The target is a transcriptional regulator from Novosphingobium, or possibly a single domain of it.

Target sequence: MSHIKLDQIASDPSPTQRRTVDEMARIAESQTLEQGLLVEGARQMLQGRKKIAGLAPKGLFRDSAWDMMLELFISEAEGGVVYVKHIMLASGESAAAAMRRIDRLHDADFIARNADPLDHRRVIVRLTRRGRLAMIAMLKDVFCPEKDYGRTPFGYSPRR

Starting minibinder sequence: DEEDVEEAEEAFRELREIFNELMRRASSLGPERSREELEELYKAILIWFRFKVASIARAYGRGSEEIEREARRMLREGFRSYRRAVREV

Backbone model:
């Protein structure tokens, strides 16, 4: 069954085909807006954790595994590449502690590590599909609640 | 099962202690901060807490039902504290 493709649309499509293309554009735009909201939520979470880190006694508030996942989520949305040394330094932990967290995330299939093909001494870190979907689900629970709690205590501050 | 409930309750107990300490420290710093800074601080604490509760709920499933109910109560009260603190600045 031959369906409409983008290269076939270049020849002034019929009104029905044009309406279908318009619907696809709206769906894509809506998904792009949702992705932007989740990325902004991830930035707010990461910046907020930095703000409260100085509030708590050292060691009382630390969850560097989630900080690493947030960094990867943001970077991948922007087309960036993240190296193991980058997220280790950004974590603020010792190298040994940061590597243990990276190993745990890898063992849970949330991240993948690959040698950089341009410089084999560097290791690239990326979210797996499972890791990316987990981040999307968690961020939606916080910033895009659909139904559940009836009250929206976060992210939706109307204040400008 | 029973171990899942007990593990979830222990994790939540630790989380609750941290949350209460953060809220207490935020309230003690309120007079020294602008309205915008205070809003961002309280929102950061509440967002973090909700995120951690969701993490426990996904890790333990049915063992987390009582925890989620209490967390919703704590979030509601925390949100009231946030609104009160921001209004007073």
């Amino acid at each position: 069954m031959s369906h409409i493709k983008l290269d076939q649309i270049a020849s002034d499509p019929s009104p029905t085909q044009r309406r279908t293309v318009d619907e696809m554009a709206r769906i894509a735009e809506s998904q792009t807006l949702e992705q932007g909201l989740l990325v902004e939520g991830a930035r707010q979470m990461l910046q907020g954790r930095k703000k409260i880190a100085g509030l708590a006694p050292k060691g009382l508030f630390r969850d560097s595994a989630w900080d690493m996942m947030l960094e990867l989520f943001i970077s991948e949305a922007e087309g960036g590449v993240v190296y193991v040394k980058h997220i280790m330094l950004a974590s603020g932990e010792s190298a040994a502690a940061a590597m243990r967290r990276i190993d745990r995330l890898h063992d849970a299939d949330f991240i993948a590590r690959n040698a950089d093909p341009l410089d084999h001494r560097r290791v690239i870190v990326r979210l797996t599909r499972r890791g990316r979907l987990a981040m999307i689900a968690m961020l939606k629970d916080v910033f895009c609640p659909e139904k559940d709690y009836g009250r929206t205590p976060f992210g939706y501050s109307p204040r400008r | 099962d029973e171990e899942d409930v007990e593990e979830a309750e222990e994790a939540f107990r630790e989380l609750r202690e941290i949350f209460n300490e953060l809220m207490r420290r935020a309230s003690s710093l309120g007079p020294e901060r602008s309205r915008e800074e205070l809003e961002e601080l309280y929102k950061a604490i509440l967002i973090w807490f909700r995120f951690k509760v969701a993490s426990i709920a996904r890790a333990y499933g049915r063992g987390s039902e009582e925890i989620e109910r209490e967390a919703r109560r704590m979030l509601r009260e925390g949100f009231r504290s946030y609104r009160r603190a921001v209004r007073e600045v």

Every structure and every effect described here came from computational prediction, and none was confirmed by experiment.

We begin with p.Leu29Glu/p.Arg72Gln. Against the target, this form was predicted to perform on a par with the starting design, which remained the current lead. In the binder's first helix, Glu29 rested against target Leu55 as leucine had, and in its third helix, Gln72 took over arginine's contact with target Tyr149. Binder Arg50 lost touch with target Phe154. Both new side chains have a short hydrocarbon stretch, perhaps all that these contacts required.

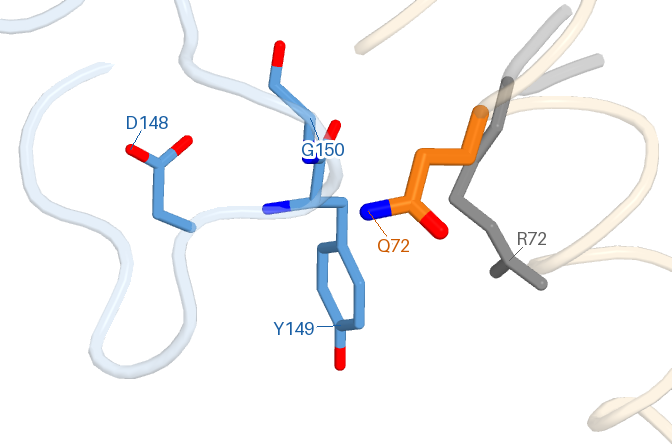
Binder p.Arg72Gln with target Asp148, Tyr149 and Gly150; in close-ups the old side chain is gray, the new one orange and the target's residues blue. These views use one predicted model apiece and draw its polar contacts as dashes; the text counts only contacts that most of the models share.

Versus the current lead, p.Leu46Phe/p.Trp48Met was predicted to bind worse. Both positions lie in the binder's second helix. Phe46 kept leucine's contact with target Phe154 and also reached Pro153. Binder Trp48 had spanned target Ile52 and Phe61, whereas methionine reached only Phe61. A slim, flexible chain may cover that greasy surface less well than a broad ring, though the two substitutions came together.

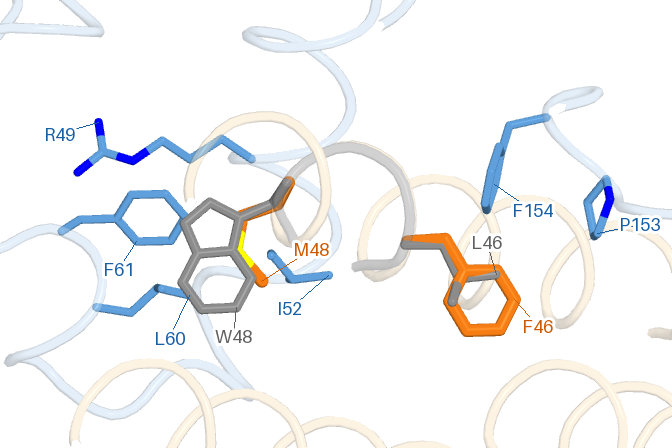
Binder p.Leu46Phe and p.Trp48Met with target Ile52, Phe61, Pro153 and Phe154.

The variant p.Arg35Glu/p.Phe79Arg came out at predicted affinity parity, so the lead stood. Binder position 35, in the second helix, had no lasting contact with either charge. In the third helix, Phe79 had leaned on target Pro153, and arginine leaned on Phe154 instead. Binder Ser55 picked up target Trp66, while binder Leu29 and Arg50 let go of target Leu55 and Phe154, respectively. Apparently an aromatic ring at 79 was dispensable.

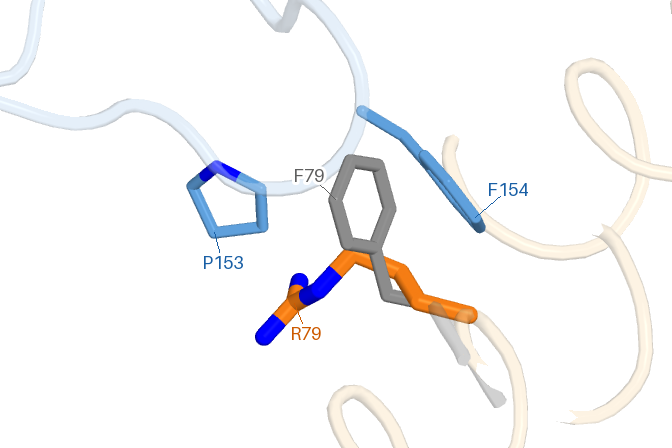
Binder p.Phe79Arg with target Pro153 and Phe154.

The p.Glu6Arg/p.Leu46Phe form was expected to perform about as well as the current lead, and was set aside. Binder position 6, in the first helix, stayed clear of the target, and Phe46 met target Phe154 as leucine had. The binder shifted, with its Lys43 reaching target Phe154 and its Ser55 reaching Trp66. Binder Arg50 left Phe154 and gained a hydrogen bond to the backbone of target Val142. Since Phe46 was tolerated here, the earlier loss more likely came from removing binder Trp48.

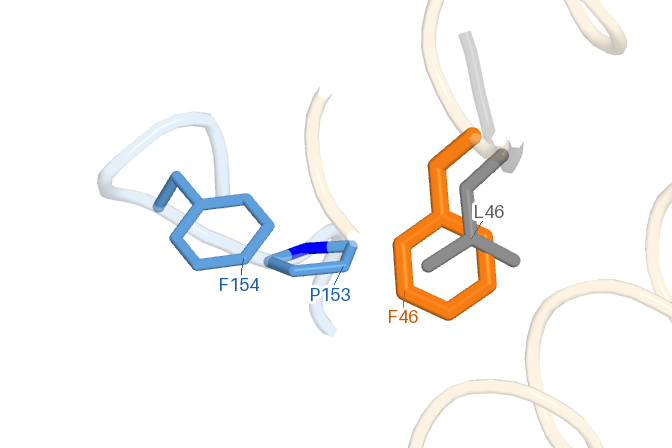
Binder p.Leu46Phe with target Pro153 and Phe154.

Compared with the current lead, p.Glu9Arg bound equally well in the prediction and was not kept. Neither side chain at this spot on the binder's first helix held on to the target, which probably explains why reversing the charge mattered so little.

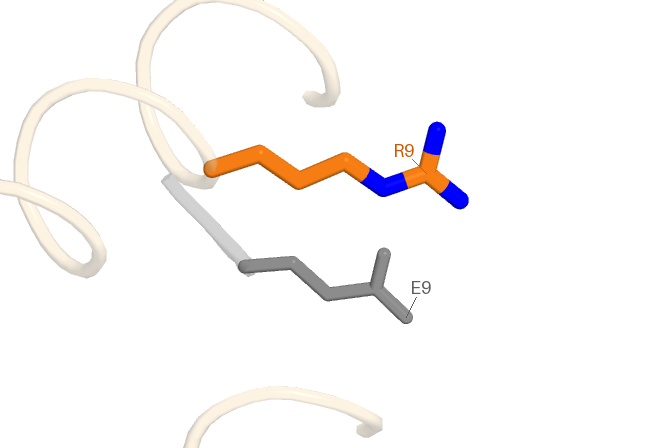
Binder p.Glu9Arg, with no target residue near enough to be drawn.

The variant p.Ile45Met/p.Ser64Asn gave a predicted affinity gain and became the current lead. In the binder's second helix, Met45 lay against target Ile52, just as isoleucine had. Binder position 64, in a loop, made no steady contact before or after. The binder moved, however. Its Arg50 gained a hydrogen bond to the backbone of target Val142, and its Arg58 both nestled against target Ala137 and bonded to that residue's backbone. Unbranched, flexible methionine may have let the helix settle differently, but neither substitution was tried alone.

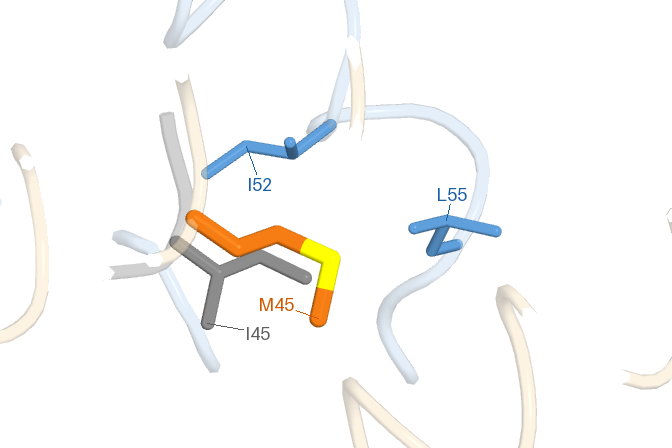
Binder p.Ile45Met with target Ile52 and Leu55.

Against the target, the p.Phe51Thr/p.Arg58Ile form was predicted to perform far worse than this new lead. In the binder's second helix, Phe51 had sat among target Met45, Asp63, Trp66 and Met138. Binder Arg58 had touched target Met138 and Ala137, bonded to the Ala137 backbone and formed a salt bridge with Asp141. After the change, the binder could not be placed reliably, so there were no new contacts to read. Threonine is much smaller than phenylalanine, and isoleucine can form neither of arginine's polar links, so either could have been costly.

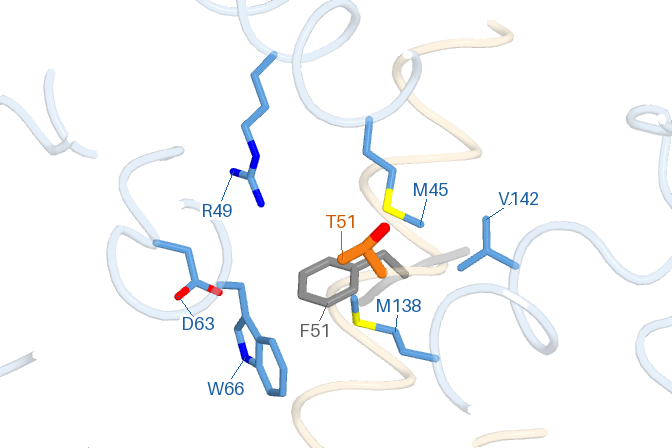
Binder p.Phe51Thr with target Met45, Arg49, Asp63, Trp66, Met138 and Val142.

Versus the current lead, p.Phe51Ile/p.Phe79Ile was expected to bind far worse. Again no trustworthy arrangement of the complex emerged. Binder Phe79 had no steady contact in this lead, and Arg58 was retained, so suspicion fell on the substitution at 51. Isoleucine is hydrophobic, but shorter and branched near the backbone. Taking the two designs together, the pocket by target Met45 and Trp66 seemed to need the reach and flat face of a ring.

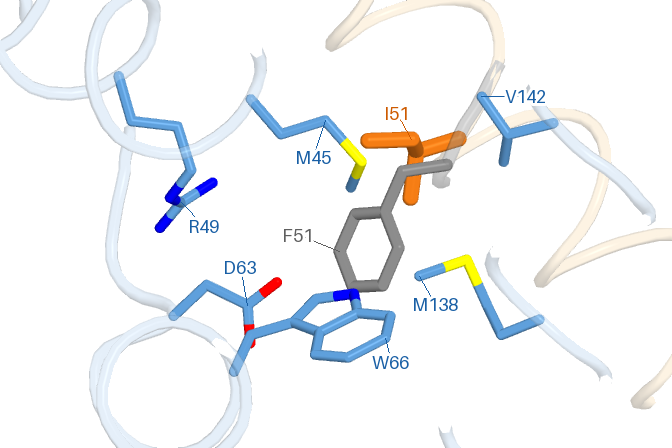
Binder p.Phe51Ile with target Met45, Arg49, Asp63, Trp66, Met138 and Val142.

For the variant p.Leu46Ile, the prediction was an affinity loss. Binder Leu46 had no regular partner in the current lead, while isoleucine touched target Pro153 and Phe154. The binder shifted and its Ser55 met target Trp66, but its Glu40 lost a salt bridge with target Lys51, and its Arg58 lost the hydrogen bond to Ala137. Phenylalanine had been tolerated here earlier, so branching close to the helix backbone was a likelier problem than bulk. New local packing evidently did not guarantee a better interface.

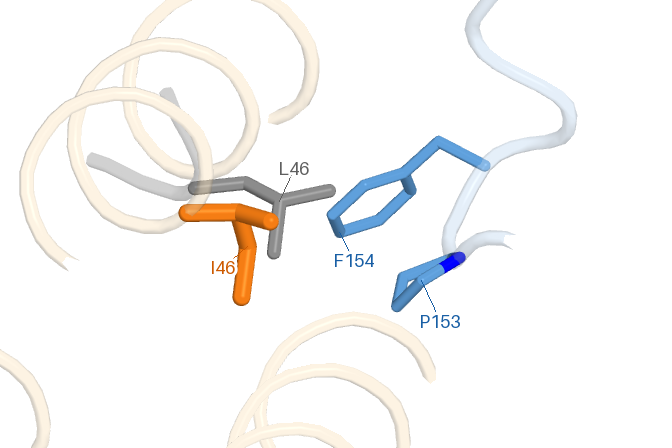
Binder p.Leu46Ile with target Pro153 and Phe154.

The p.Glu40Leu/p.Phe79Tyr form performed far worse than the current lead in the prediction. In the binder's second helix, Leu40 still touched target Lys51 but could not pair with its charge as glutamate had. Binder Tyr79 reached target Arg151, Thr152 and Pro153, where phenylalanine had made no lasting contact. As the binder moved, its Arg58 met target Ala134 but gave up both Ala137 and the salt bridge with Asp141. The added packing seemed poor compensation for the lost polar links.

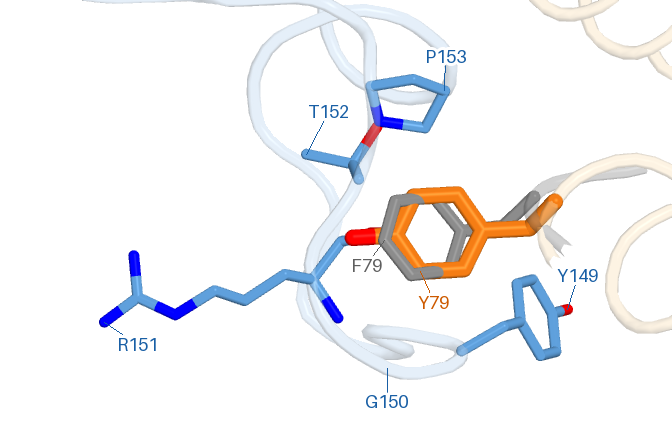
Binder p.Phe79Tyr with target Arg151, Thr152 and Pro153.

Relative to the current lead, p.Ala54Phe was predicted to bind better, and it took over as lead. Alanine, in the binder's second helix, had touched only target Asp141, whereas phenylalanine spread across Met138, Asp141 and Val142. With a shift of the binder, its Arg50 gained a hydrogen bond to the backbone of target Asp141, although its Arg58 stopped packing against Ala137. This single substitution earned the credit, probably because the ring covered hydrophobic surface that a methyl group had left open.

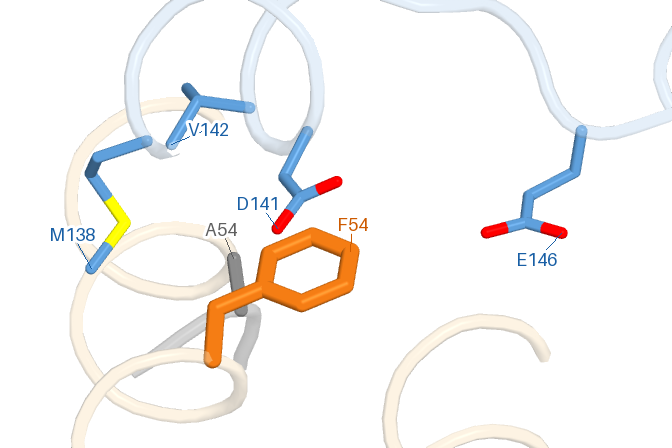
Binder p.Ala54Phe with target Met138, Asp141, Val142 and Glu146.

The variant p.Leu22Glu/p.Arg25Tyr showed a predicted affinity loss against that lead. In the binder's first helix, Glu22 kept leucine's contact with target Phe61 and added Leu60. Tyr25 preserved arginine's packing and backbone hydrogen bond at target Leu55, and added Ala56. But the binder shifted. Its Trp48 traded target Ile52 for Arg49, its Phe51 traded target Arg49 and Asp63 for Val142, and its Arg50 paired with target Asp148. A negative charge against greasy side chains was a plausible cause, though the tyrosine could have contributed.

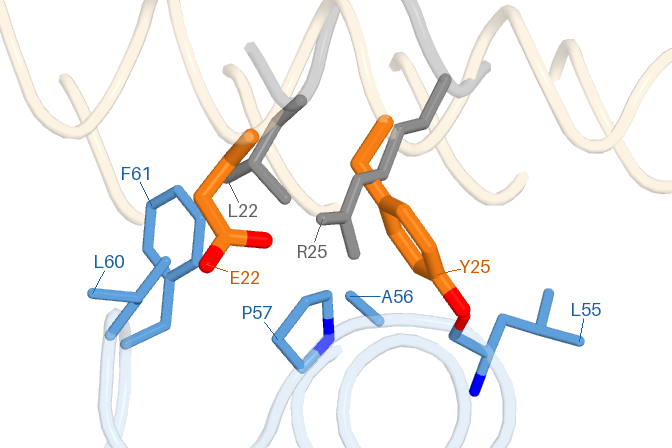
Binder p.Leu22Glu and p.Arg25Tyr with target Leu55, Ala56, Leu60 and Phe61.

Against the target, the p.Glu6Arg/p.Glu7Arg form was computed to perform worse than the current lead. Neither position in the binder's first helix engaged the target, before or after. Even so, the binder moved. Its Phe51 left target Arg49 and Asp63 for Val142, and its Phe54 lost Val142. Reversing one charge in this region had been tolerated, and the local contacts did not explain why reversing two was different.

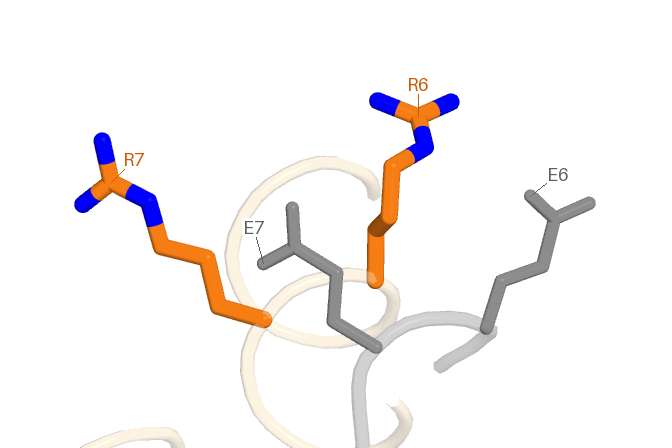
Binder p.Glu6Arg and p.Glu7Arg, with no target residue near enough to be drawn.

Versus the current lead, p.Phe79Tyr alone was expected to bind equally well and was not adopted. Binder Phe79 had only grazed target Arg151 and Pro153, while tyrosine settled against Arg151. Binder Arg50 gained a salt bridge with target Asp148, and binder Arg58 regained packing with Ala137. Although the lead had changed in between, this pointed to p.Glu40Leu as the main source of the large loss when the two were combined.

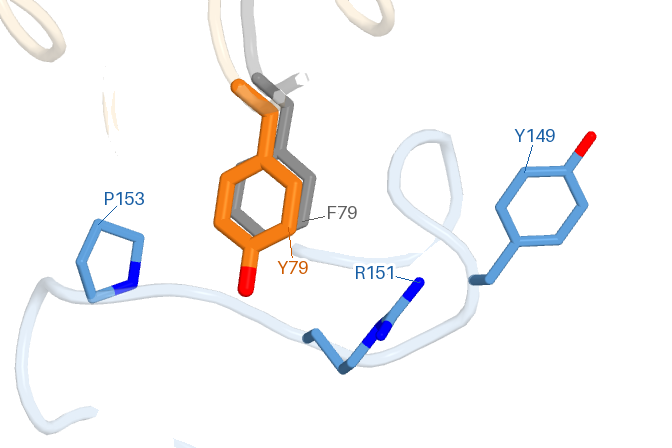
Binder p.Phe79Tyr with target Tyr149, Arg151 and Pro153.

The variant p.Leu22Met reached predicted affinity parity, leaving the lead in place. Binder Leu22 had rested on target Phe61, and methionine lay instead against Ile52, Leu55 and Ala56. Binder Arg58 again packed against target Ala137. One hydrophobic contact appeared to be about as good as another here, consistent with the idea that glutamate had suited this patch poorly.

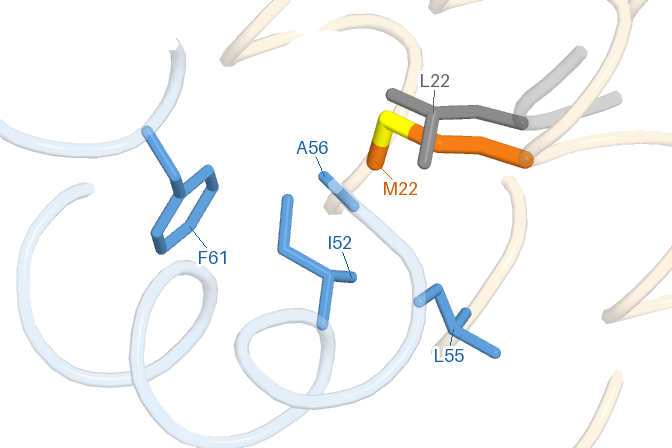
Binder p.Leu22Met with target Ile52, Leu55, Ala56 and Phe61.

The p.Tyr42Arg/p.Phe79Tyr form was predicted to perform level with the current lead and was not carried forward. Binder position 42, in the second helix, had no stable partner on the target as tyrosine or arginine. Binder Tyr79 lay against target Arg151 and Thr152, replacing phenylalanine's glancing contacts. Firmer packing on this target loop seemed to offer little.

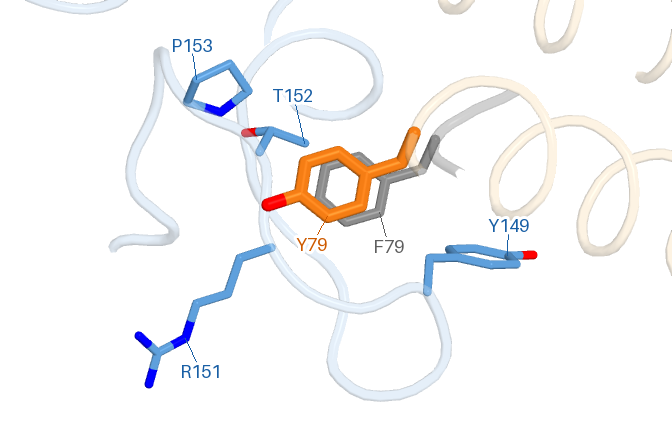
Binder p.Phe79Tyr with target Tyr149, Arg151, Thr152 and Pro153.

Compared with the current lead, p.Leu38Ile/p.Phe79Tyr bound about as well in the prediction, so the lead held. Neither leucine nor isoleucine at 38, in the binder's second helix, made steady contact, and this time binder Tyr79 merely brushed target Arg151. Its varying contacts suggested a loosely held edge of the interface.

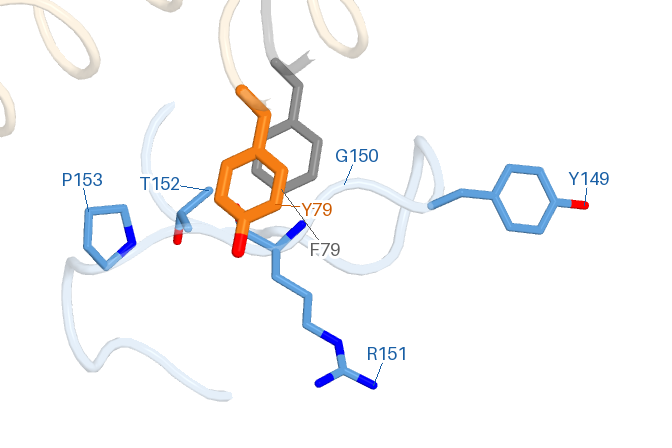
Binder p.Phe79Tyr with target Arg151, Thr152 and Pro153.

The variant p.Ala44Leu brought a predicted affinity loss and was dropped. Alanine, in the binder's second helix, had sat against target Gly48. Leucine kept that contact and reached target Lys51, but binder Leu41 lost its own contact with that lysine. Glycine lets a neighboring helix approach closely, so the larger side chain probably crowded an already snug fit.

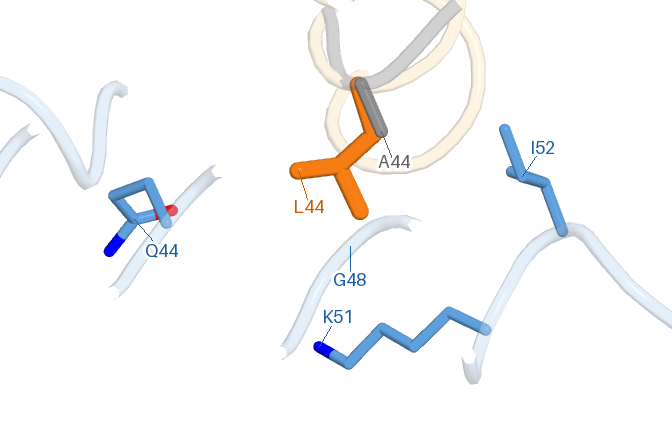
Binder p.Ala44Leu with target Gln44, Gly48, Lys51 and Ile52.

The best design overall was therefore p.Ile45Met/p.Ala54Phe/p.Ser64Asn. It was predicted to bind far better than the starting design, and its interface was modelled with confidence.

Final minibinder sequence: DEEDVEEAEEAFRELREIFNELMRRASSLGPERSREELEELYKAMLIWFRFKVFSIARAYGRGNEEIEREARRMLREGFRSYRRAVREV

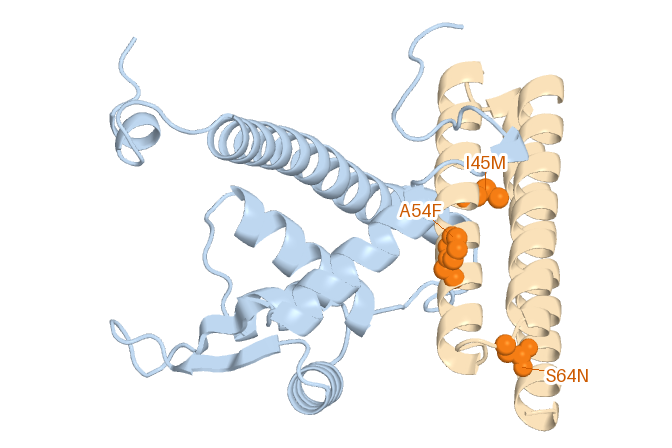
The whole final complex, with the target in pale blue, the binder in pale orange and the side chains that differ from the start as orange spheres.

So what did this target want? The predictions favored a binder whose second helix carried most of the interface, with large hydrophobic side chains at its center. Binder Phe51 sat by target Met45, Trp66 and Met138, Phe54 covered target Met138 and Val142, and Trp48 spanned target Ile52 and Phe61. Binder Met45, favored together with Asn64, also lay on target Ile52. Binder Ile47, never varied, met target Met45, Phe143 and Phe154. From the first helix, a nonpolar leucine or methionine served at binder position 22.

Around that core, the favored models kept charged side chains with polar partners. Binder Glu40 paired with target Lys51, and binder Arg58 with target Asp141 and the Ala137 backbone. Binder Lys52 paired with target Asp63, and binder Arg50 bonded to the backbone of target Asp141, Val142 and Cys144, though neither of these binder positions was tested.

The predictions argued against bulk at binder position 44 and isoleucine at 46. With less certainty, since the substitutions came in pairs, they disfavored smaller side chains at 48 and 51, a negative charge at 22, and the loss of Glu40 or Arg58. Reversing the charges at 6 and 7 together was also unfavorable, and extra packing at 79 brought no benefit. Above all, they favored filling open hydrophobic surface beside the core while keeping the surrounding salt bridges and hydrogen bonds intact.